Researcher: The surface this minibinder covers on LSm3, a subunit of the RNA-binding LSm ring, takes in an exposed strand, a greasy patch beside a short helix, and a few charged side chains.

The target is: MADEVDQQQTTNTVEEPLDLIRLSLDERIYVKMRNDRELRGRLHAYDQHLNMILGDVEETVTTIEIDEETYEEIYKSTKRNIPMLFVRGDGVVLVAPPLRVG

The starting binder, 93 residues long, is: SIEERFEKLIEEAKEEFKDDKEFSDQLVESIEEIEEKVLESDEKGKKFHKRFLIRVKGKGGGKKKERVVVINNVRSPEEAVEVIREAIKYFAQ

Predicted structure:
Amino acid sequence: MADEVDQQQTTNTVEEPLDLIRLSLDERIYVKMRNDRELRGRLHAYDQHLNMILGDVEETVTTIEIDEETYEEIYKSTKRNIPMLFVRGDGVVLVAPPLRVG
Amino acid sequence: SIEERFEKLIEEAKEEFKDDKEFSDQLVESIEEIEEKVLESDEKGKKFHKRFLIRVKGKGGGKKKERVVVINNVRSPEEAVEVIREAIKYFAQ
Repeated sequence: MADEVDQQQTTNTVEEPLDLIRLSLDERIYVKMRNDRELRGRLHAYDQHLNMILGDVEETVTTIEIDEETYEEIYKSTKRNIPMLFVRGDGVVLVAPPLRVG
Repeated sequence: SIEERFEKLIEEAKEEFKDDKEFSDQLVESIEEIEEKVLESDEKGKKFHKRFLIRVKGKGGGKKKERVVVINNVRSPEEAVEVIREAIKYFAQ
């Protein structure tokens, strides 16, 4: 019986979108969600739909408030730390390595 | 129009990275490729959910060899413009 041997090699280069996420496993990663949520955390697990489990997460949420004196828009950010977070892939807009660790 | 928005986005990328022509040219090329795919999908009337990789490699200019982001689940051409703008800001850090 002659079997085809499919040797799948993991590369250290980013050629396809999922390569970036795969290379980020067990490393810190930047994730921007819809609705102006930003996450920085350690990538513990992922799948092809970018459902992800992040650890030691710093969440930054940006909101818009109206200055009661000037009636101008003011952008305010709130940061929170989350020990473990499940991220739904359908809410993920952008994924990147953190620039400070590079 | 969406084409005008992409043209403005390209000008923003050129201005942001005017000091690194190799980086700027590759980034613009990536944006143009995304524009083409975005416009093609919109014309077909299909549900628009696109994933893109932006990868820009430097050619010996400075210490930067590669900058990369993944754009995921883009739901409209207008969203593509805005998310690419966020990617440009990310690269500029």

How do they meet?

Modeller: The binder's second strand pairs with the target's strand at V93 and V95. Its first strand lies over the target's V14 to P17, and its third helix faces the target's Y30, K32 and R34. Every structure and every shift in binding here comes from computation, not experiment.

Researcher: Can you tell me whether L53K damages the interface?

Modeller: Yes, predicted binding suffers badly. The binder's L53 rests against the target's V14, E15, E16 and P17, and with lysine no reliable complex emerges. Despite the nearby glutamates, the site seems to need a nonpolar side chain. The starting design remains the current lead.

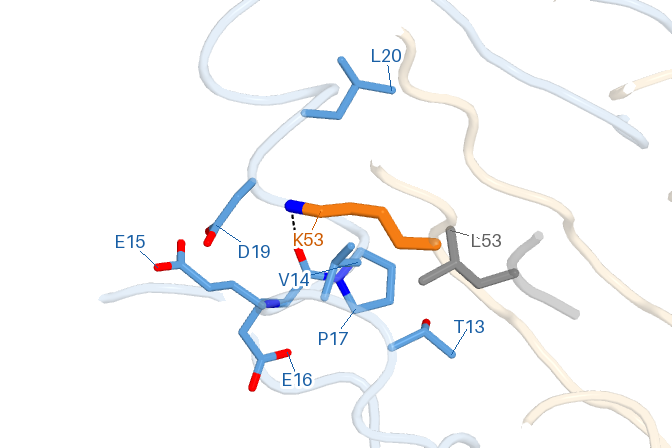
L53K beside the target's V14, E15, E16 and P17, with the old side chain gray, the new one orange and target residues blue. These views use one predicted model apiece and draw its polar contacts as dashes; the text follows the consensus of the predictions, so the two can differ.

Researcher: Is the interaction likely to be reinforced by N73Y?

Modeller: No, it is likely undermined severely. The binder's loop residue N73 hydrogen bonds through its backbone to the target's R34, and also bonds to the backbone of the target's D90. The tyrosine design has no dependable pose, perhaps because the ring cannot fit this polar junction.

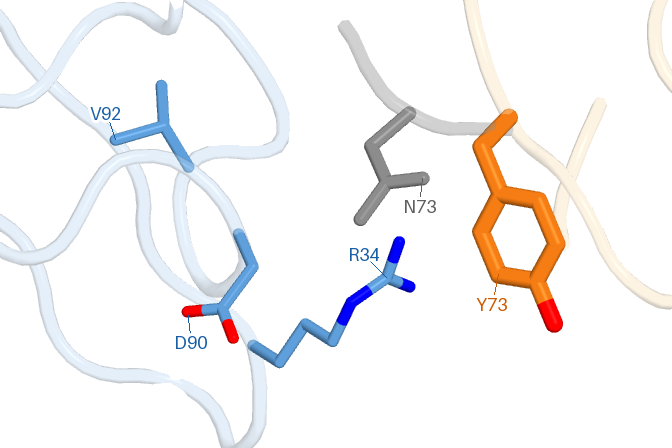
N73Y laid onto the earlier design's pose, near the target's R34, D90 and V92.

Researcher: What is your best estimate for R51M?

Modeller: It strengthens binding, by this estimate. On the binder's first strand, R51 touches the target's P17 and L50 and hydrogen bonds to the backbone of Q48. Methionine gives up that bond but adds the target's L18, and an uncharged chain plausibly suits this greasy patch. Although the binder's R67 and N72 lose some packing, this design becomes the current lead.

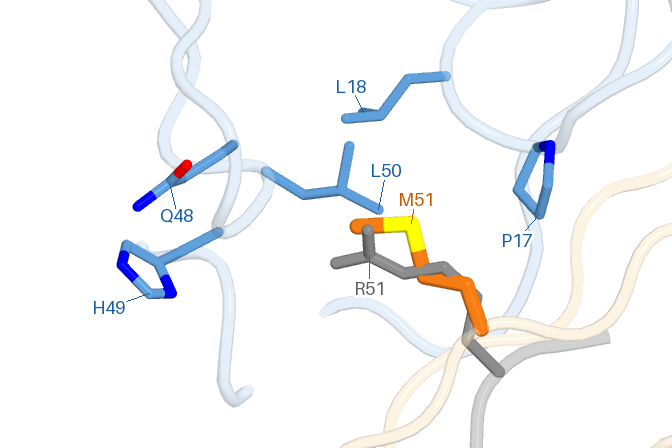
R51M with the target's P17, L18, Q48 and L50.

Researcher: Is V83M worth synthesizing for tighter binding?

Modeller: No, it probably binds worse. Valine and methionine both reach from the binder's third helix to the target's V93, and the binder's V68 and N72 even gain packing, so the contacts don't explain the decline.

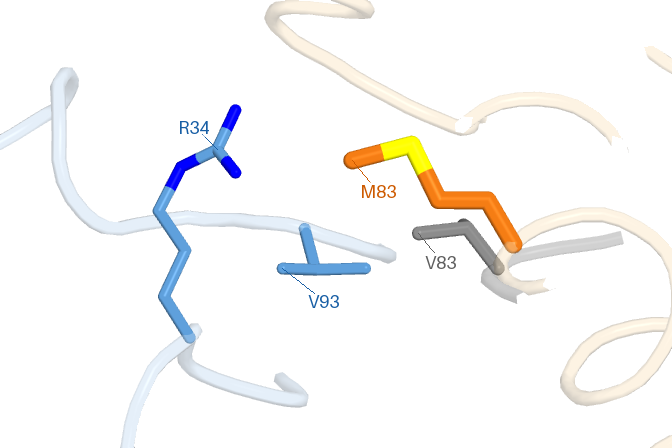
V83M near the target's R34 and V93.

Researcher: Does M51F weaken binding?

Modeller: Yes, it is predicted to. Phenylalanine meets the same target residues as methionine: P17, L18 and L50. A rigid ring may settle among them less comfortably than a flexible chain.

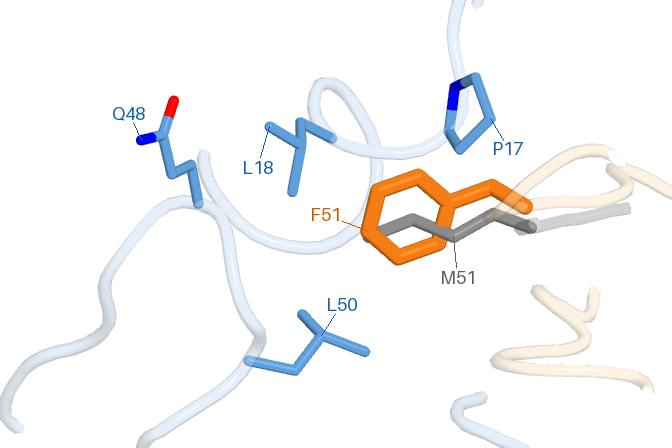
M51F with the target's P17, L18 and L50.

Researcher: After A87F, how well does the binder bind?

Modeller: Probably far less well. A87, in the binder's third helix, only grazes the target's L94, and phenylalanine leaves the complex without a trustworthy arrangement. There may be too little room for a ring.

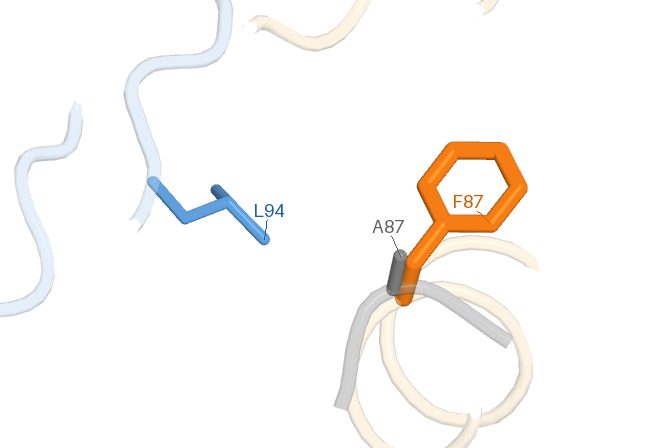
A87F next to the target's L94.

Researcher: Would M51L harm the interface?

Modeller: Yes, binding likely suffers greatly. Leucine also touches the target's P17, L18 and L50, so the contacts don't account for it. With phenylalanine also trailing, I infer that methionine's slim, unbranched shape matters beyond its greasiness.

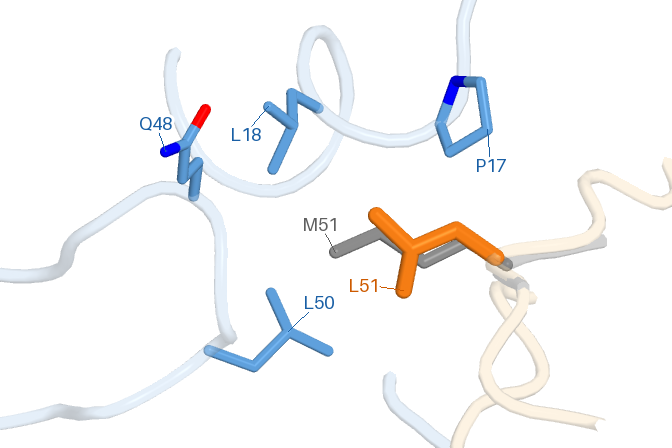
M51L with the target's P17, L18 and L50.

Researcher: Is N73S likely to reinforce the interaction?

Modeller: No, it likely undermines it. Serine loses asparagine's hydrogen bonds to the target's R34 and D90, merely brushing R34, while the binder's V68 and R75 lose packing. With serine apparently too short and tyrosine too bulky, asparagine seems well sized for this loop.

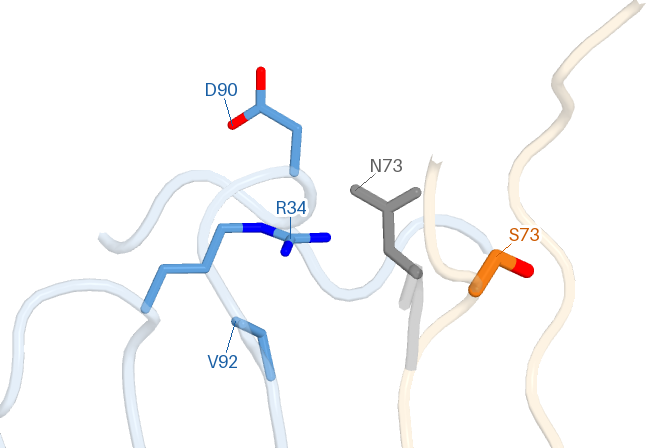
N73S near the target's R34, D90 and V92.

Researcher: Would you estimate that V70S strengthens, weakens or preserves binding?

Modeller: It weakens it sharply, by this estimate. V70, on the binder's second strand, covers the target's P17 and L20. Serine keeps the backbone bond with the target's V95 but loses L20, and the hydrogen bonds of the binder's N72 and N73 rearrange. Strand pairing apparently needs nonpolar packing beside it.

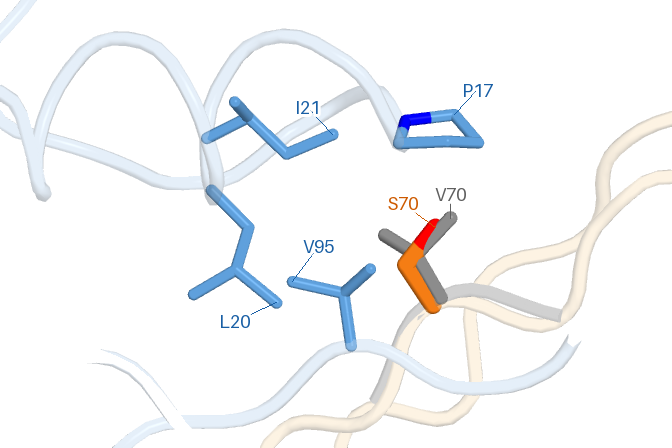
V70S with the target's P17, L20 and V95.

Researcher: If I want tighter binding, is E79N worth making?

Modeller: No, it probably binds much worse. E79, in the binder's third helix, forms a salt bridge with the target's R34, and neutral asparagine yields no convincing pose. The charge may count especially because the binder's own positive R75 lies close to that arginine.

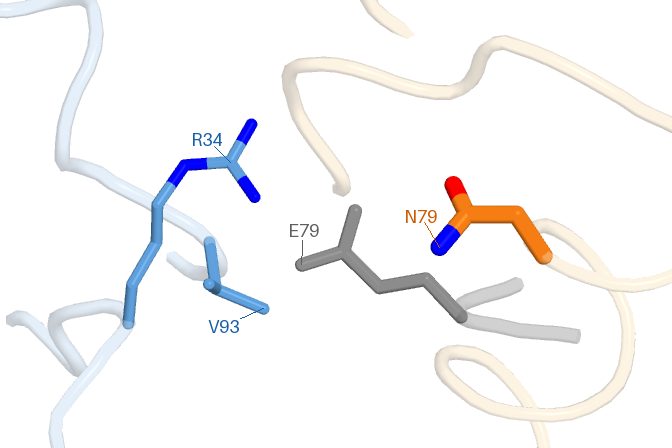
E79N near the target's R34 and V93.

Researcher: Does V69A weaken binding?

Modeller: No, it is predicted to strengthen it. On the binder's second strand, V69 presses on the target's L94 and A96, whereas alanine only skims those residues, L20 and V95. Meanwhile the binder's V68 gains the target's P97, and the binder's Y90 hydrogen bonds to the backbone of the target's L99. Less bulk may let the surroundings settle. The current lead is now R51M+V69A.

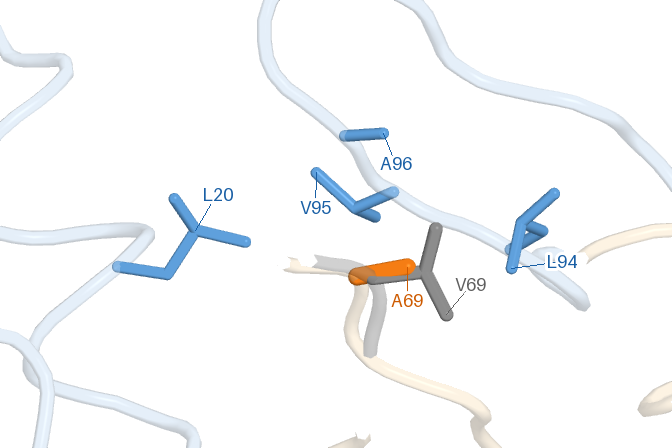
V69A with the target's L20, L94, V95 and A96.

Researcher: How well does it bind after A69Y?

Modeller: Probably much less well. Alanine's light contact around the target's L94 and A96 gives way to no credible pose at all. If valine is already a tight fit, tyrosine presumably crowds the paired strands.

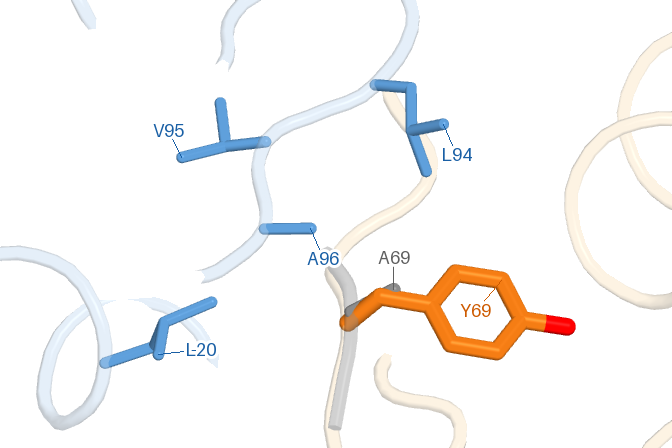
A69Y with the target's L20, L94, V95 and A96.

Researcher: Does A87E damage the interface?

Modeller: Yes, binding likely suffers. Glutamate makes fuller contact with the target's L94 than alanine does, but puts a charge against a nonpolar side chain. Both larger replacements here fare worse, suggesting a cramped site.

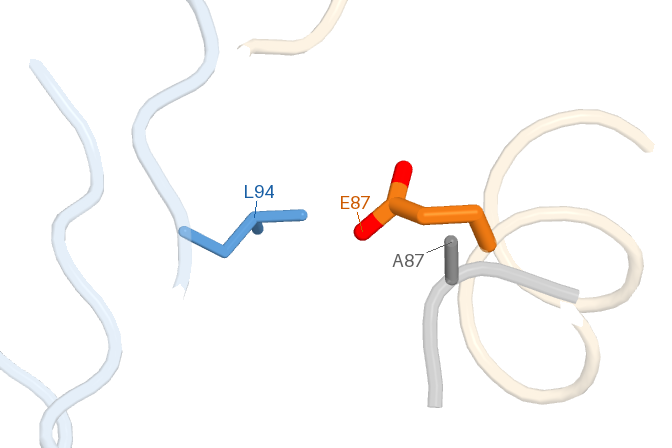
A87E next to the target's L94.

Researcher: Might A69N reinforce the interaction?

Modeller: No, it is likely undermined. Asparagine leans on the target's L94 in place of alanine's broad, light touch, and its amide gains no hydrogen bond with the target. Alanine, the smallest of the four residues compared here, seems to fit best.

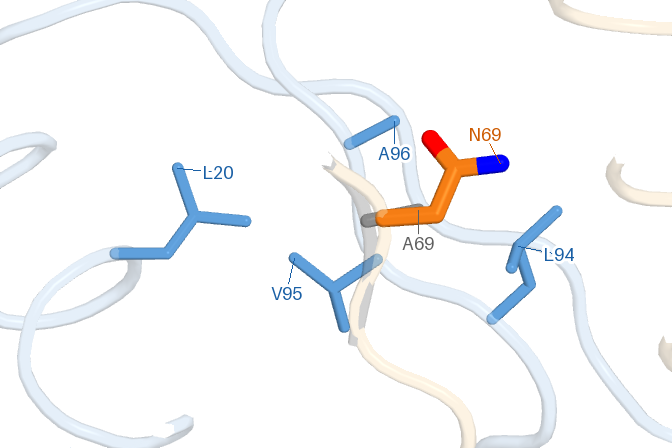
A69N with the target's L20, L94, V95 and A96.

Researcher: What is your estimate for E86D?

Modeller: It strengthens binding greatly, by this estimate. Aspartate keeps glutamate's salt bridge from the binder's third helix to the target's K32 and also packs against that lysine. The binder's N72 gains packing on the target's V93, and the binder's V83 on L94, though its Y90 loses the bond to L99. The shorter acid may seat the helix more snugly. R51M+V69A+E86D becomes the current lead.

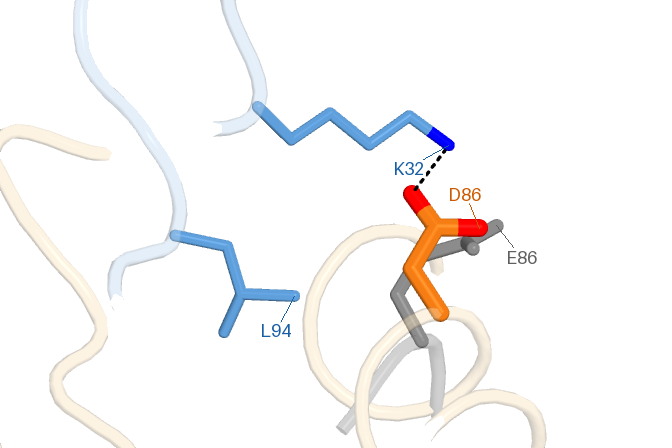
E86D near the target's K32 and L94.

Researcher: Is Q93L worth synthesizing to tighten binding?

Modeller: Probably not; predicted binding looks unchanged. At the binder's C-terminus, glutamine and leucine both lie against the target's L99, so extra greasiness seems to add little at this edge. The current lead keeps Q93.

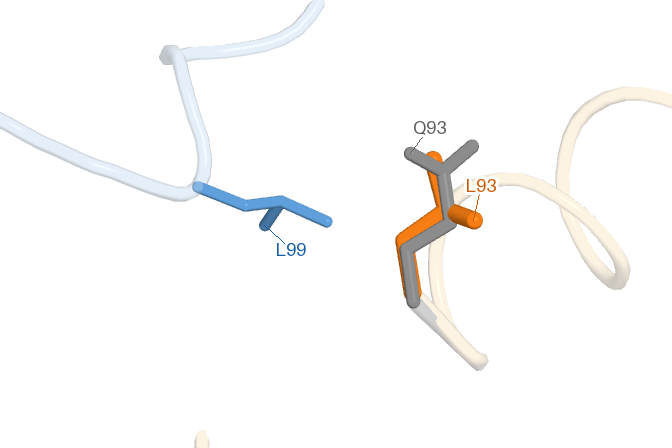
Q93L beside the target's L99.

Researcher: Does K65L weaken binding?

Modeller: No, predicted binding looks unaffected. Neither lysine nor leucine in this binder loop makes lasting contact with the target, which probably explains it. K65 stays.

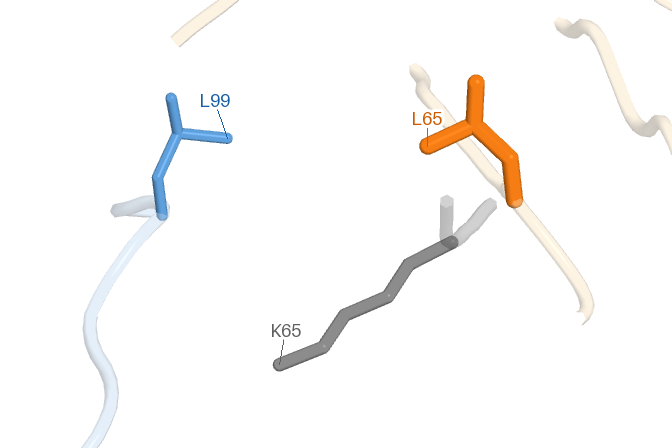
K65L with the target's L99.

Researcher: After N72T, how well does it bind?

Modeller: Probably less well. N72, on the binder's second strand, hydrogen bonds to the backbone of the target's G89 and V92. Threonine keeps the pairing with V93 and the packing on L50 and V93, and adds packing on V92, but loses those bonds. The binder's N73 takes them over at the cost of its bond to the target's D90, and the binder's R55 and R67 lose packing. Asparagine's amide seems the better anchor.

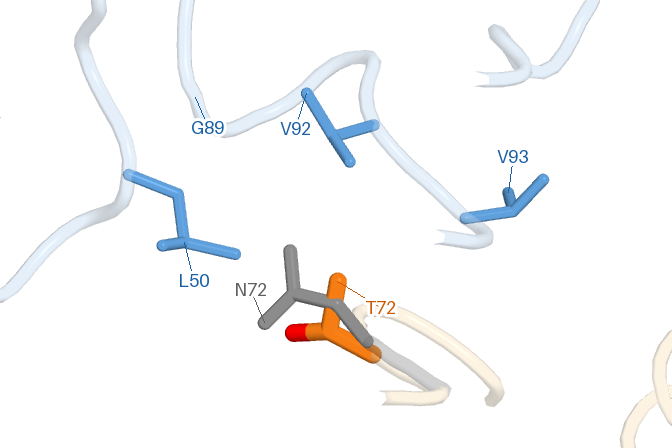
N72T with the target's L50, G89, V92 and V93.

Researcher: Which design comes out best overall?

Modeller: R51M+V69A+E86D, which has a confidently modelled interface and is predicted to bind far better than the starting design.

Its sequence is: SIEERFEKLIEEAKEEFKDDKEFSDQLVESIEEIEEKVLESDEKGKKFHKMFLIRVKGKGGGKKKERVAVINNVRSPEEAVEVIRDAIKYFAQ

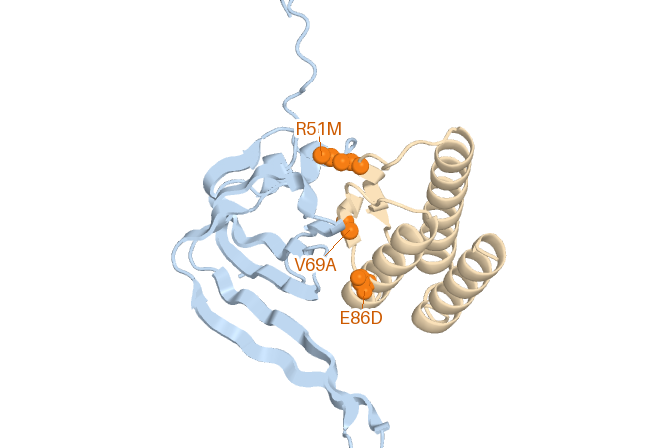
The whole final complex, with the target pale blue, the binder pale orange and the side chains changed from the start as orange spheres.

Researcher: What does this target want from a binder?

Modeller: The predictions favor a strand paired with the target's V93 and V95, backed by nonpolar binder residues around the target's P17: L53, V70 and a flexible M51. They favor asparagines at binder positions 72 and 73 to bond with the target's backbone, and acids facing its basic residues, E79 for R34 and the shorter D86 for K32. Near the target's L94 they prefer compact binder side chains: A69, V83 and A87. The binder's Y90 also covers the target's Y30, A96 and L99, though no replacement tests it.

They argue against lysine at binder position 53, serine at 70, leucine or phenylalanine at 51, swapping either asparagine, losing the acid at 79, and added bulk at 69, 83 or 87. Leucine at the peripheral positions 65 and 93 brings no expected gain.